# Fitting a nanobody to a helical face of a DUF4936 protein

How can a binder grip a surface made largely of small side chains? The site considered here, on a DUF4936 domain-containing protein from Betaproteobacteria, posed that problem. One helical stretch offered the target's A17, A21, V22 and A25, a modest nonpolar patch flanked by the charges of R18 and D24. Beside it, target residues A72 to C79 supplied two glycines and the polar Q73 and H74. A binder had to bury enough surface here while accommodating the polar groups it took away from water.

Target sequence: MLLNFYIYYRVAPTEAARMRAVVDAVQSALRRDTGIQGRLLRRDDDPSTWMEIYEGVTDPPRFEAALERLLAQHGFDGCLAADARRHTERFTLF

Starting nanobody: QVQLQESGGGLVQAGGSLRLSCAASGSISSTDIMGWYRQAPGKQREFVAISYSGKTDYAGSVKGRFTISRDNAKNTVYLQMNSLEPEDTAVYYCNVLGGRNNYWGQGTQVTVSA

In silico complex, binder last:
């Protein structure tokens, strides 16, 4: 079964450049470690809302552990606004 | 532990150019995230330019006028500032993010007179 991850959060304008760089580093390392190429999108009508997309995940527990480790290693939480949360939605093709 | 030292600030007339340098006391990886920020009197610190993994990005107000570059052999990042305007007057800060370690310099003053 393939699981697809849609992950979103809000980014303060002052942190946007650093957060973009952090997510690029995480996604590059994640591709290297898991083979899953992520994407990063920005909401068209609200540029402070970003979405990460990871599709075709065959081992969700292993993938989620790798992603969590890389986010911590690259300081993702330090770039996230104090009142913002990382939201993860999981979908399957039907 | 990395310490950052900015230099190259000063007084310049509008339309002029300056080149800022930021020398790091330790080794900088080619994958480190390096950037320039600035703070004008009475305003919050704002993003100017960033360099990471062969990519660059700029604040809209400086795009086309400012260029960030890096010399990894010298552990130094540069900001070339052309076509300076009075609104560019600020203290300019160097920033290096190497993984979880976030380093800032003390800043260098740039003043652009009309």
């Amino acid at each position: 079964m393939l699981l697809n991850f849609y992950i979103y959060y809000r980014v303060a304008p002052t942190e946007a450049a650093r957060m973009r760089a952090v997510v690029d580093a995480v996604q590059s390392a994640l591709r290297r470690d898991t083979g899953i190429q992520g994407r990063l999108l920005r909401r068209d009508d609200d540029p402070s809302t970003w979405m990460e997309i990871y599709e075709g995940v065959t081992d969700p527990p292993r993938f989620e552990a790798a992603l969590e480790r890389l986010l911590a290693q690259h300081g993702f939480d330090g770039c996230l606004a104090a009142d913002a949360r990382r939201h993860t939605e999981r979908f399957t093709l039907f | 532990q990395v310490q950052l030292q900015e230099s190259g600030g000063g007084l310049v007339q509008a339309g002029g150019s300056l080149r800022l340098s930021c020398a790091a006391s330790g080794s900088i990886s080619s994958t480190d995230i390096m950037g320039w920020y600035r703070q004008a009197p009475g305003k919050q610190r704002e993003f100017v330019a960033i360099s990471y993994s062969g990519k660059t990005d700029y604040a809209g107000s400086v795009k086309g006028r400012f260029t960030i570059s890096r010399d990894n052999a010298k552990n130094t990042v540069y900001l070339q500032m052309n076509s300076l305007e009075p609104e560019d007057t600020a203290v300019y800060y160097c920033n290096v993010l190497g993984g979880r370690n976030n380093y800032w310099g003390q800043g260098t003053q740039v003043t652009v007179s009309a």

Residues are numbered sequentially along each chain, without an antibody numbering scheme. All structures and outcomes were computed rather than measured, with binding predicted from a model's score for the interface. Each variant was made from the incumbent, the best design up to that point, and compared with it. Every substitution was in the binder.

## 1. R100->L

R100, in CDR3, lay against the target's A72. Replacing it with leucine was predicted to be strongly deleterious, and the starting design remained the incumbent. The variant could not be placed reliably on the target. Arginine's reach or its tolerance of water may have mattered, but one contact with an alanine did little to explain so large a loss.

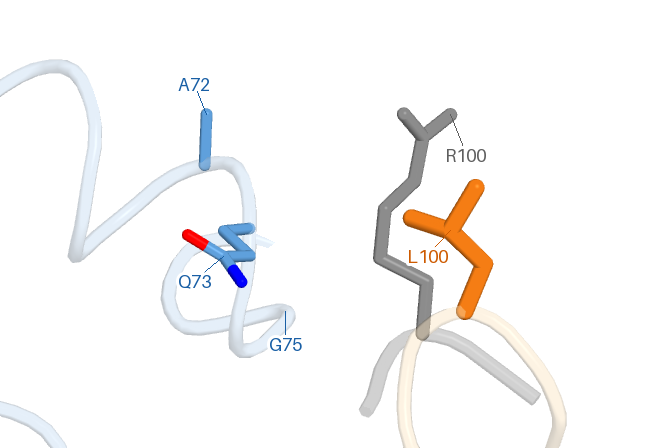
R100->L, overlaid on the earlier pose near target A72, Q73 and G75, with the old side chain gray, the new one orange and target residues blue. Throughout, dashed lines are the polar contacts of just the one model drawn; the discussion ignores those that don't recur across predictions.

## 2. I33->V

In CDR1, I33 rested on the target's A21 and V22. Valine, one carbon smaller, was expected to reduce affinity sharply and was not kept. No dependable binding pose emerged. Because alanine projects so little from a helix, the binder probably had to supply the reach, and valine fell short.

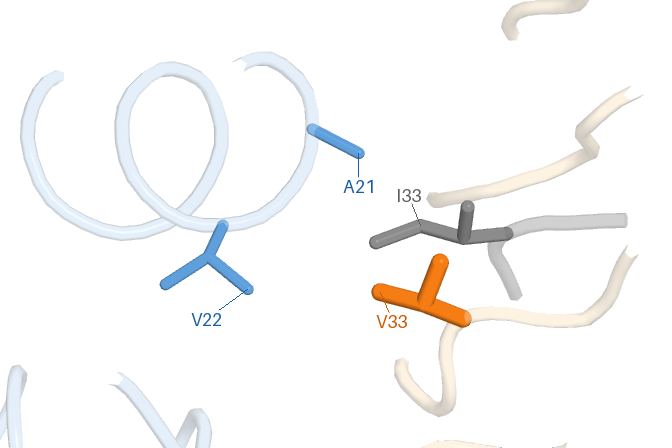
I33->V beside target A21 and V22.

## 3. G99->H

G99 of CDR3 only grazed the target's Q73 and H74. With histidine there, predicted affinity was far lower, so glycine stayed. The arrangement of the complex became uncertain. A ring may have crowded this close approach, or the loop may have needed backbone angles that glycine adopts most easily.

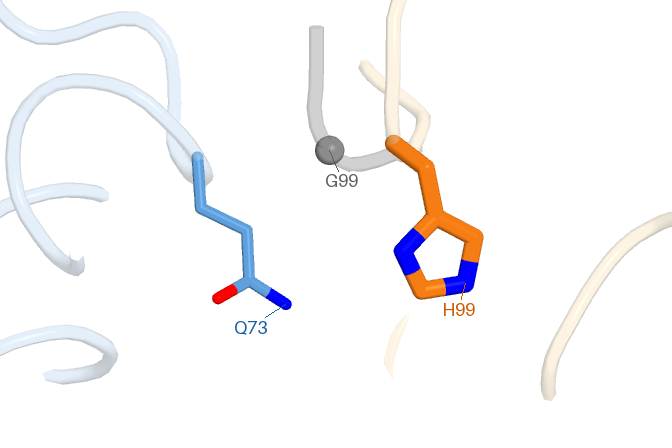
G99->H, overlaid on the earlier pose near target Q73.

## 4. L97->Y

L97, also in CDR3, leaned on the target's R18. The tyrosine variant was superior by the score and became the incumbent.

Y97 kept the contact with R18, extended to the target's V22, G75 and C79, and formed a hydrogen bond to the backbone of G75. Glycine leaves its main chain accessible, which suits a long, flat side chain with a polar tip. The gain probably came from bridging the two stretches of the site with one residue.

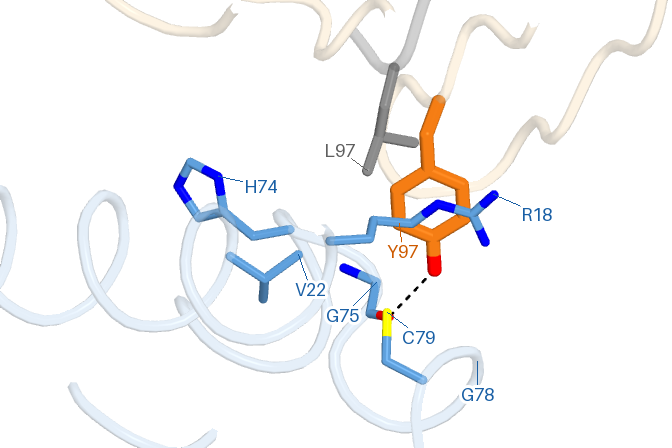
L97->Y among target R18, V22, H74, G75, G78 and C79.

## 5. N102->Q

The CDR3 residue N102 made only slight contact with the target's R18. Lengthening it to glutamine proved far inferior by the score, and the incumbent stood. The model found no convincing placement for this variant. Since the amide was preserved, its exact position may have mattered, perhaps to the shape of the loop.

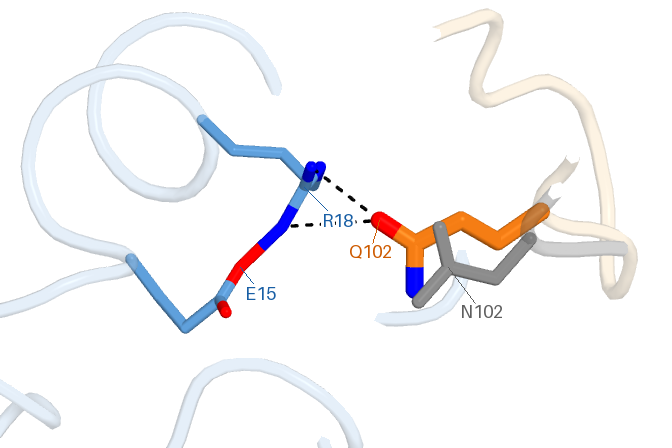
N102->Q near target E15 and R18.

## 6. K55->P

K55, in CDR2, formed a salt bridge with the target's D24. Proline at this position was predicted to be neutral, and lysine was retained.

P55 hardly reached D24, and the salt bridge was gone. An exposed ion pair often contributes little, because both partners give up favorable interactions with water to form it. That may be why this one was dispensable.

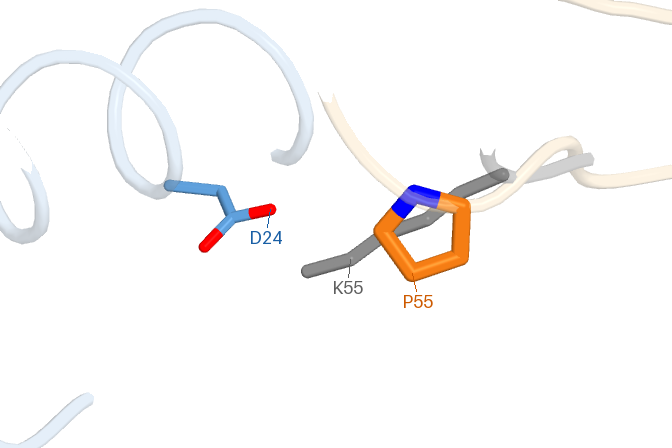
K55->P beside target D24.

## 7. I33->V

The valine substitution was repeated, now with Y97 in the binder. I33 still sat against the target's A21 and V22. Predicted affinity was much lower, and isoleucine stayed. Once again the pose was unresolved, suggesting that the added CDR3 contacts could not compensate for a shorter side chain over the nonpolar patch.

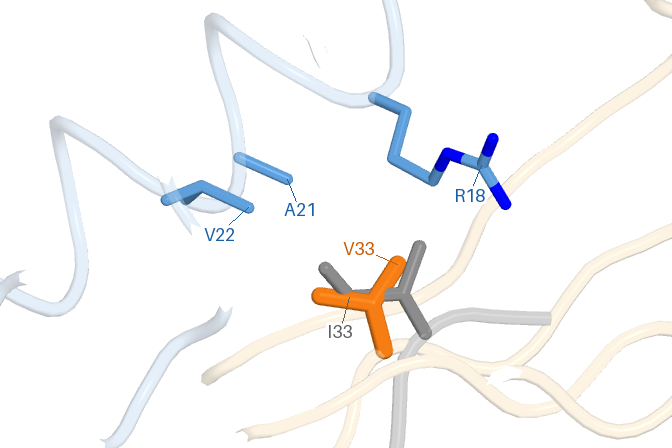
I33->V near target R18, A21 and V22.

## 8. Y52->K

Y52 of CDR2 covered the target's A21 and D24. Exchanging it for lysine was predicted to be highly deleterious, leaving the incumbent unchanged.

K52 touched the target's A21 and A25 and hydrogen-bonded to H74, but made no salt bridge with D24. The binder's T31 gained contact with target H74, while binder I50 and Y97 lost target R18 and V22, respectively. The flexible chain apparently seated the binder differently from tyrosine. Placing a positive charge near an acid did not ensure that they paired.

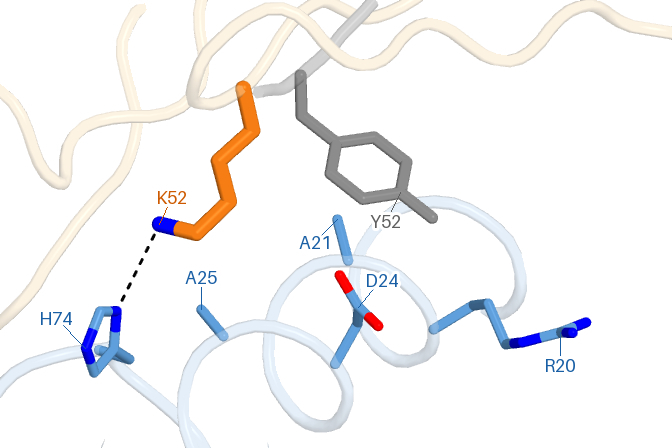
Y52->K among target R20, A21, D24, A25 and H74.

## 9. I33->F

Phenylalanine was next introduced where I33 met the target's A21 and V22. This substitution was expected to enhance affinity greatly, and it was carried forward with Y97.

F33 held both contacts and added the target's A25 and H74. Elsewhere, binder I50 gained contact with target A21, and binder G99 formed a main-chain hydrogen bond with the backbone of target Q73. The ring probably filled space above the small helical residues and helped the neighboring loops settle. Valine, isoleucine and phenylalanine thus formed a series in which greater nonpolar reach was favored.

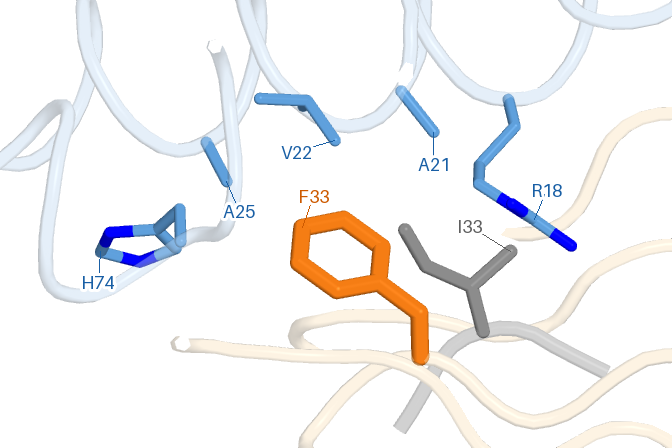
I33->F among target R18, A21, V22, A25 and H74.

## 10. N102->D

Aspartate replaced N102, which lay at the fringe of the target's R18. The variant was markedly inferior by the score and was discarded.

D102 did form a salt bridge with R18, while binder Y97 lost contact with target V22. These contacts did not readily explain the size of the loss. Burying a charge may have cost more than the pairing returned. Together with the glutamine result, this suggested a position sensitive to both length and charge.

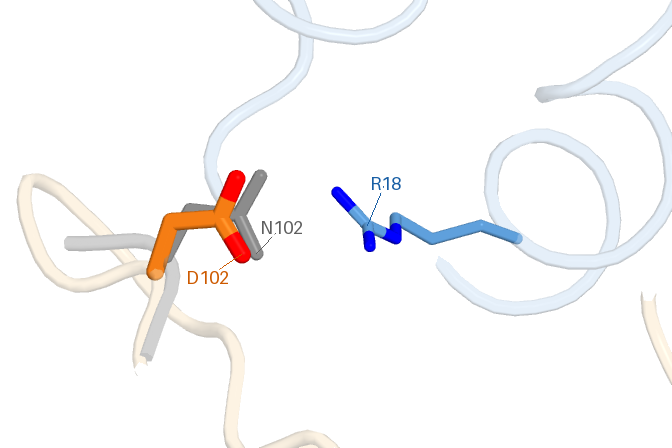
N102->D beside target R18.

## 11. Y52->F

In the incumbent, Y52 lay across the target's A21, D24 and A25 and hydrogen-bonded to D24. Phenylalanine removed only its hydroxyl. Predicted affinity was far lower, so tyrosine remained.

F52 still met A21 and D24, but the hydrogen bond and the A25 contact disappeared. Binder I50 again lost target R18, and binder Y97 lost target V22. The hydroxyl probably positioned the ring and gave the covered carboxylate a polar partner.

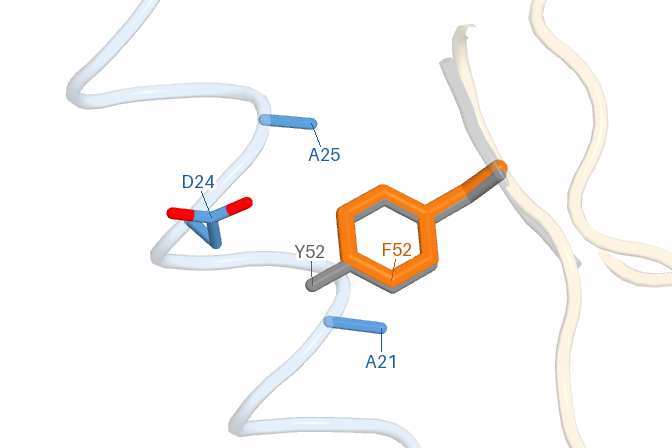
Y52->F near target A21, D24 and A25.

## 12. Y97->E

Y97 spanned the target's R18, V22, G75 and C79, with a hydrogen bond to the G75 backbone. Glutamate was expected to reduce affinity severely and was not adopted. The model gave no trustworthy complex. Although R18 offered an opposite charge, a carboxylate probably suited the less polar surroundings poorly and could replace neither the ring's surface nor its hydrogen-bond donor.

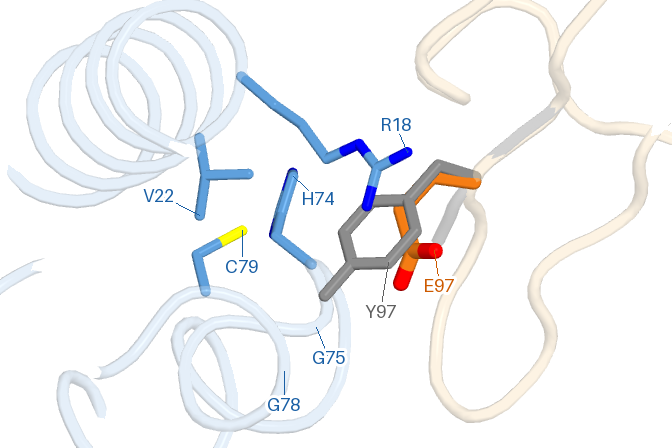
Y97->E, overlaid on the earlier pose among target R18, V22, H74, G75, G78 and C79.

## 13. F33->Q

F33 contacted the target's A21, V22, A25 and H74. The change to glutamine was predicted to be strongly deleterious, and phenylalanine was kept. No well-defined pose was obtained. Glutamine has length, but alanine and valine side chains offer its amide no hydrogen-bond partners. The position therefore seemed to need nonpolar character as well as reach.

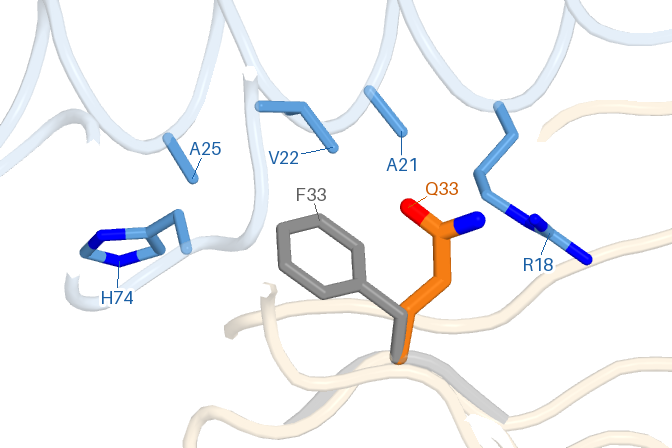
F33->Q, overlaid on the earlier pose among target R18, A21, V22, A25 and H74.

## 14. N101->G

N101, in CDR3, had no persistent contact with the target. With glycine in its place, predicted affinity was higher, and this variant took over as the incumbent, retaining F33 and Y97.

G101 made no lasting contact either. Binder T31 gained contact with target Q73, while binder Y97 lost target V22, so that particular contact was evidently not essential. The benefit was presumably indirect: glycine may have let CDR3 adopt a more comfortable conformation. The contacts alone did not establish the cause.

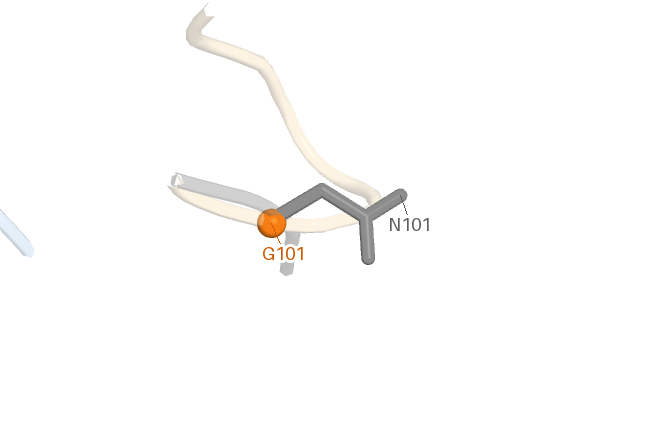
N101->G, with no target residue close enough to be drawn.

## 15. N95->W

At the base of CDR3, N95 hydrogen-bonded to the target's R18. Tryptophan was far inferior by the score, and the incumbent was unchanged. The variant had no reliable docking position. The bulky indole removed an acceptor for the arginine and probably crowded the space around it.

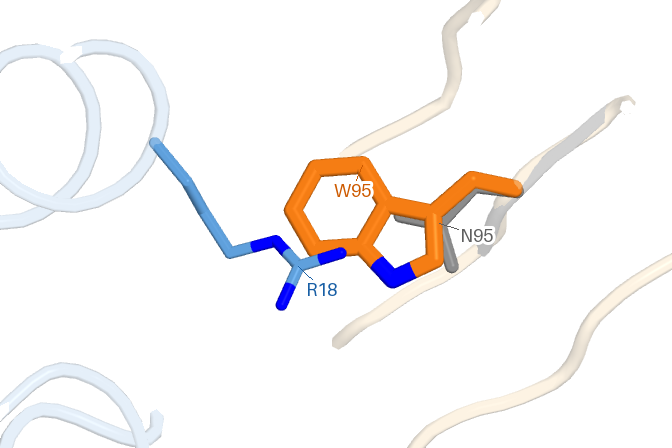
N95->W, overlaid on the earlier pose beside target R18.

## 16. Y97->G

Y97 now touched the target's R18, G75 and C79 and retained its hydrogen bond to the G75 backbone. Removing the side chain with glycine was expected to reduce affinity substantially, so tyrosine stayed. The binder's placement became indeterminate. Unlike glutamate, glycine introduced no charge, which suggested that losing tyrosine's packing and hydrogen bond was costly in itself, although added loop flexibility may also have contributed.

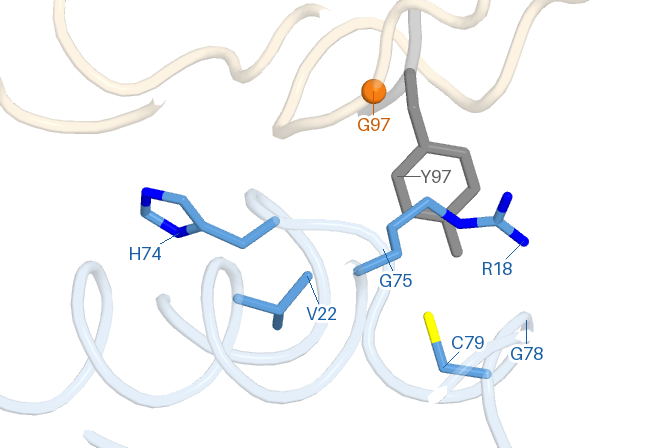
Y97->G among target R18, V22, H74, G75, G78 and C79.

## 17. G98->S

G98 of CDR3 skimmed the target's Q73, H74 and G75. Serine was predicted to be neutral, and the incumbent kept its glycine.

S98 brushed the same residues. Binder Y97 regained target V22 and binder N102 hydrogen-bonded to target R18, while binder T31 lost target H74. There appeared to be room for a small side chain, and the shifts in contacts brought no net advantage.

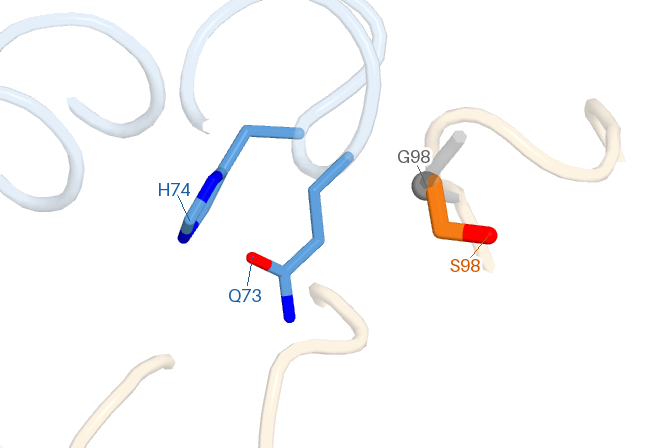
G98->S near target Q73 and H74.

## 18. Y52->I

Y52 still covered the target's A21, D24 and A25, with its hydrogen bond to D24. Isoleucine gave a much lower predicted affinity and was not retained.

I52 made only glancing contact with the target's A25 and H74, leaving A21 and D24 behind. The short, branched side chain apparently could not span the helix surface. Lysine, phenylalanine and isoleucine each lacked part of what tyrosine supplied, which pointed to a need for ring and hydroxyl together.

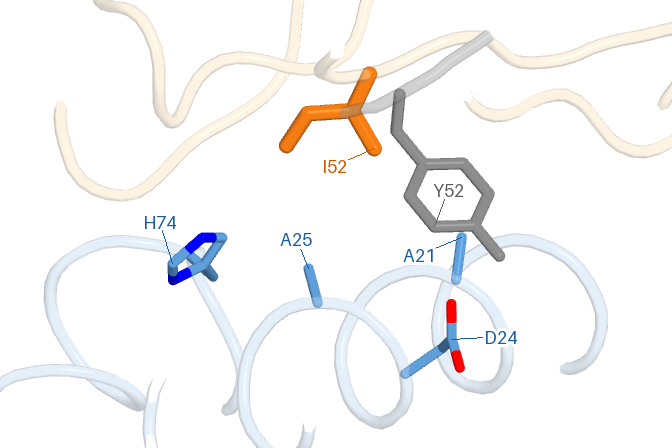
Y52->I near target A21, D24, A25 and H74.

## The resulting design

The best design was variant 14, carrying I33->F/L97->Y/N101->G. It was far superior to the starting nanobody by the score, and its interface was predicted with confidence.

Final nanobody: QVQLQESGGGLVQAGGSLRLSCAASGSISSTDFMGWYRQAPGKQREFVAISYSGKTDYAGSVKGRFTISRDNAKNTVYLQMNSLEPEDTAVYYCNVYGGRGNYWGQGTQVTVSA

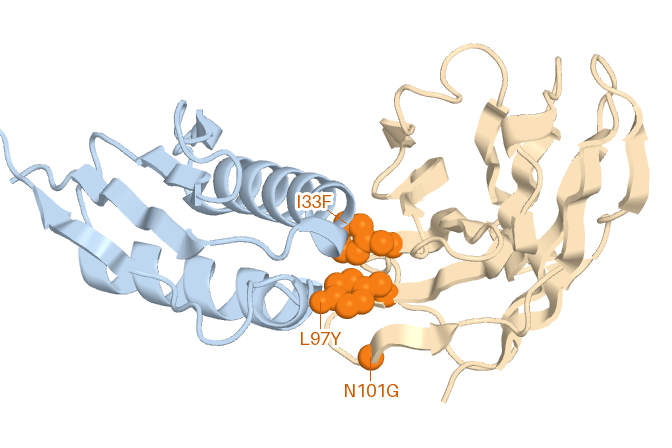
The whole final complex, with the target pale blue, the binder pale orange and the side chains that differ from the start shown as orange spheres.

## What the predictions favor

The predictions favored an interface built on three aromatic binder residues. Position 33 called for a large nonpolar side chain, with phenylalanine covering target A21, V22, A25 and H74. Position 52 called for tyrosine, its ring over target A21 and A25 and its hydroxyl bonded to D24. Tyrosine was also preferred at 97, bridging target R18 to G75 and C79 and bonding to the G75 backbone.

Around this core, target R18 took hydrogen bonds from the binder's N95 and framework Y37. Binder F47 covered target A17, binder I50 met target R18 and A21, and binder T31 met target Q73 and H74, although Y37, F47, I50 and T31 were never varied. In CDR3, the predictions favored glycine at 99, whose backbone bonded to that of target Q73, and at 101, along with arginine at 100 and asparagine at 102. Binder positions 55 and 98 each tolerated the one alternative tried.

The changes to avoid were shrinking the aromatic residues or removing the hydroxyl at 52, putting an amide over the nonpolar patch, and adding bulk at 95 or 99. Charge matching was a poor guide, since acids near target R18 and a lysine near target D24 were all predicted to be deleterious. This surface favored broad rings laid over its small residues, with neutral hydrogen-bonding groups placed to meet its polar edges.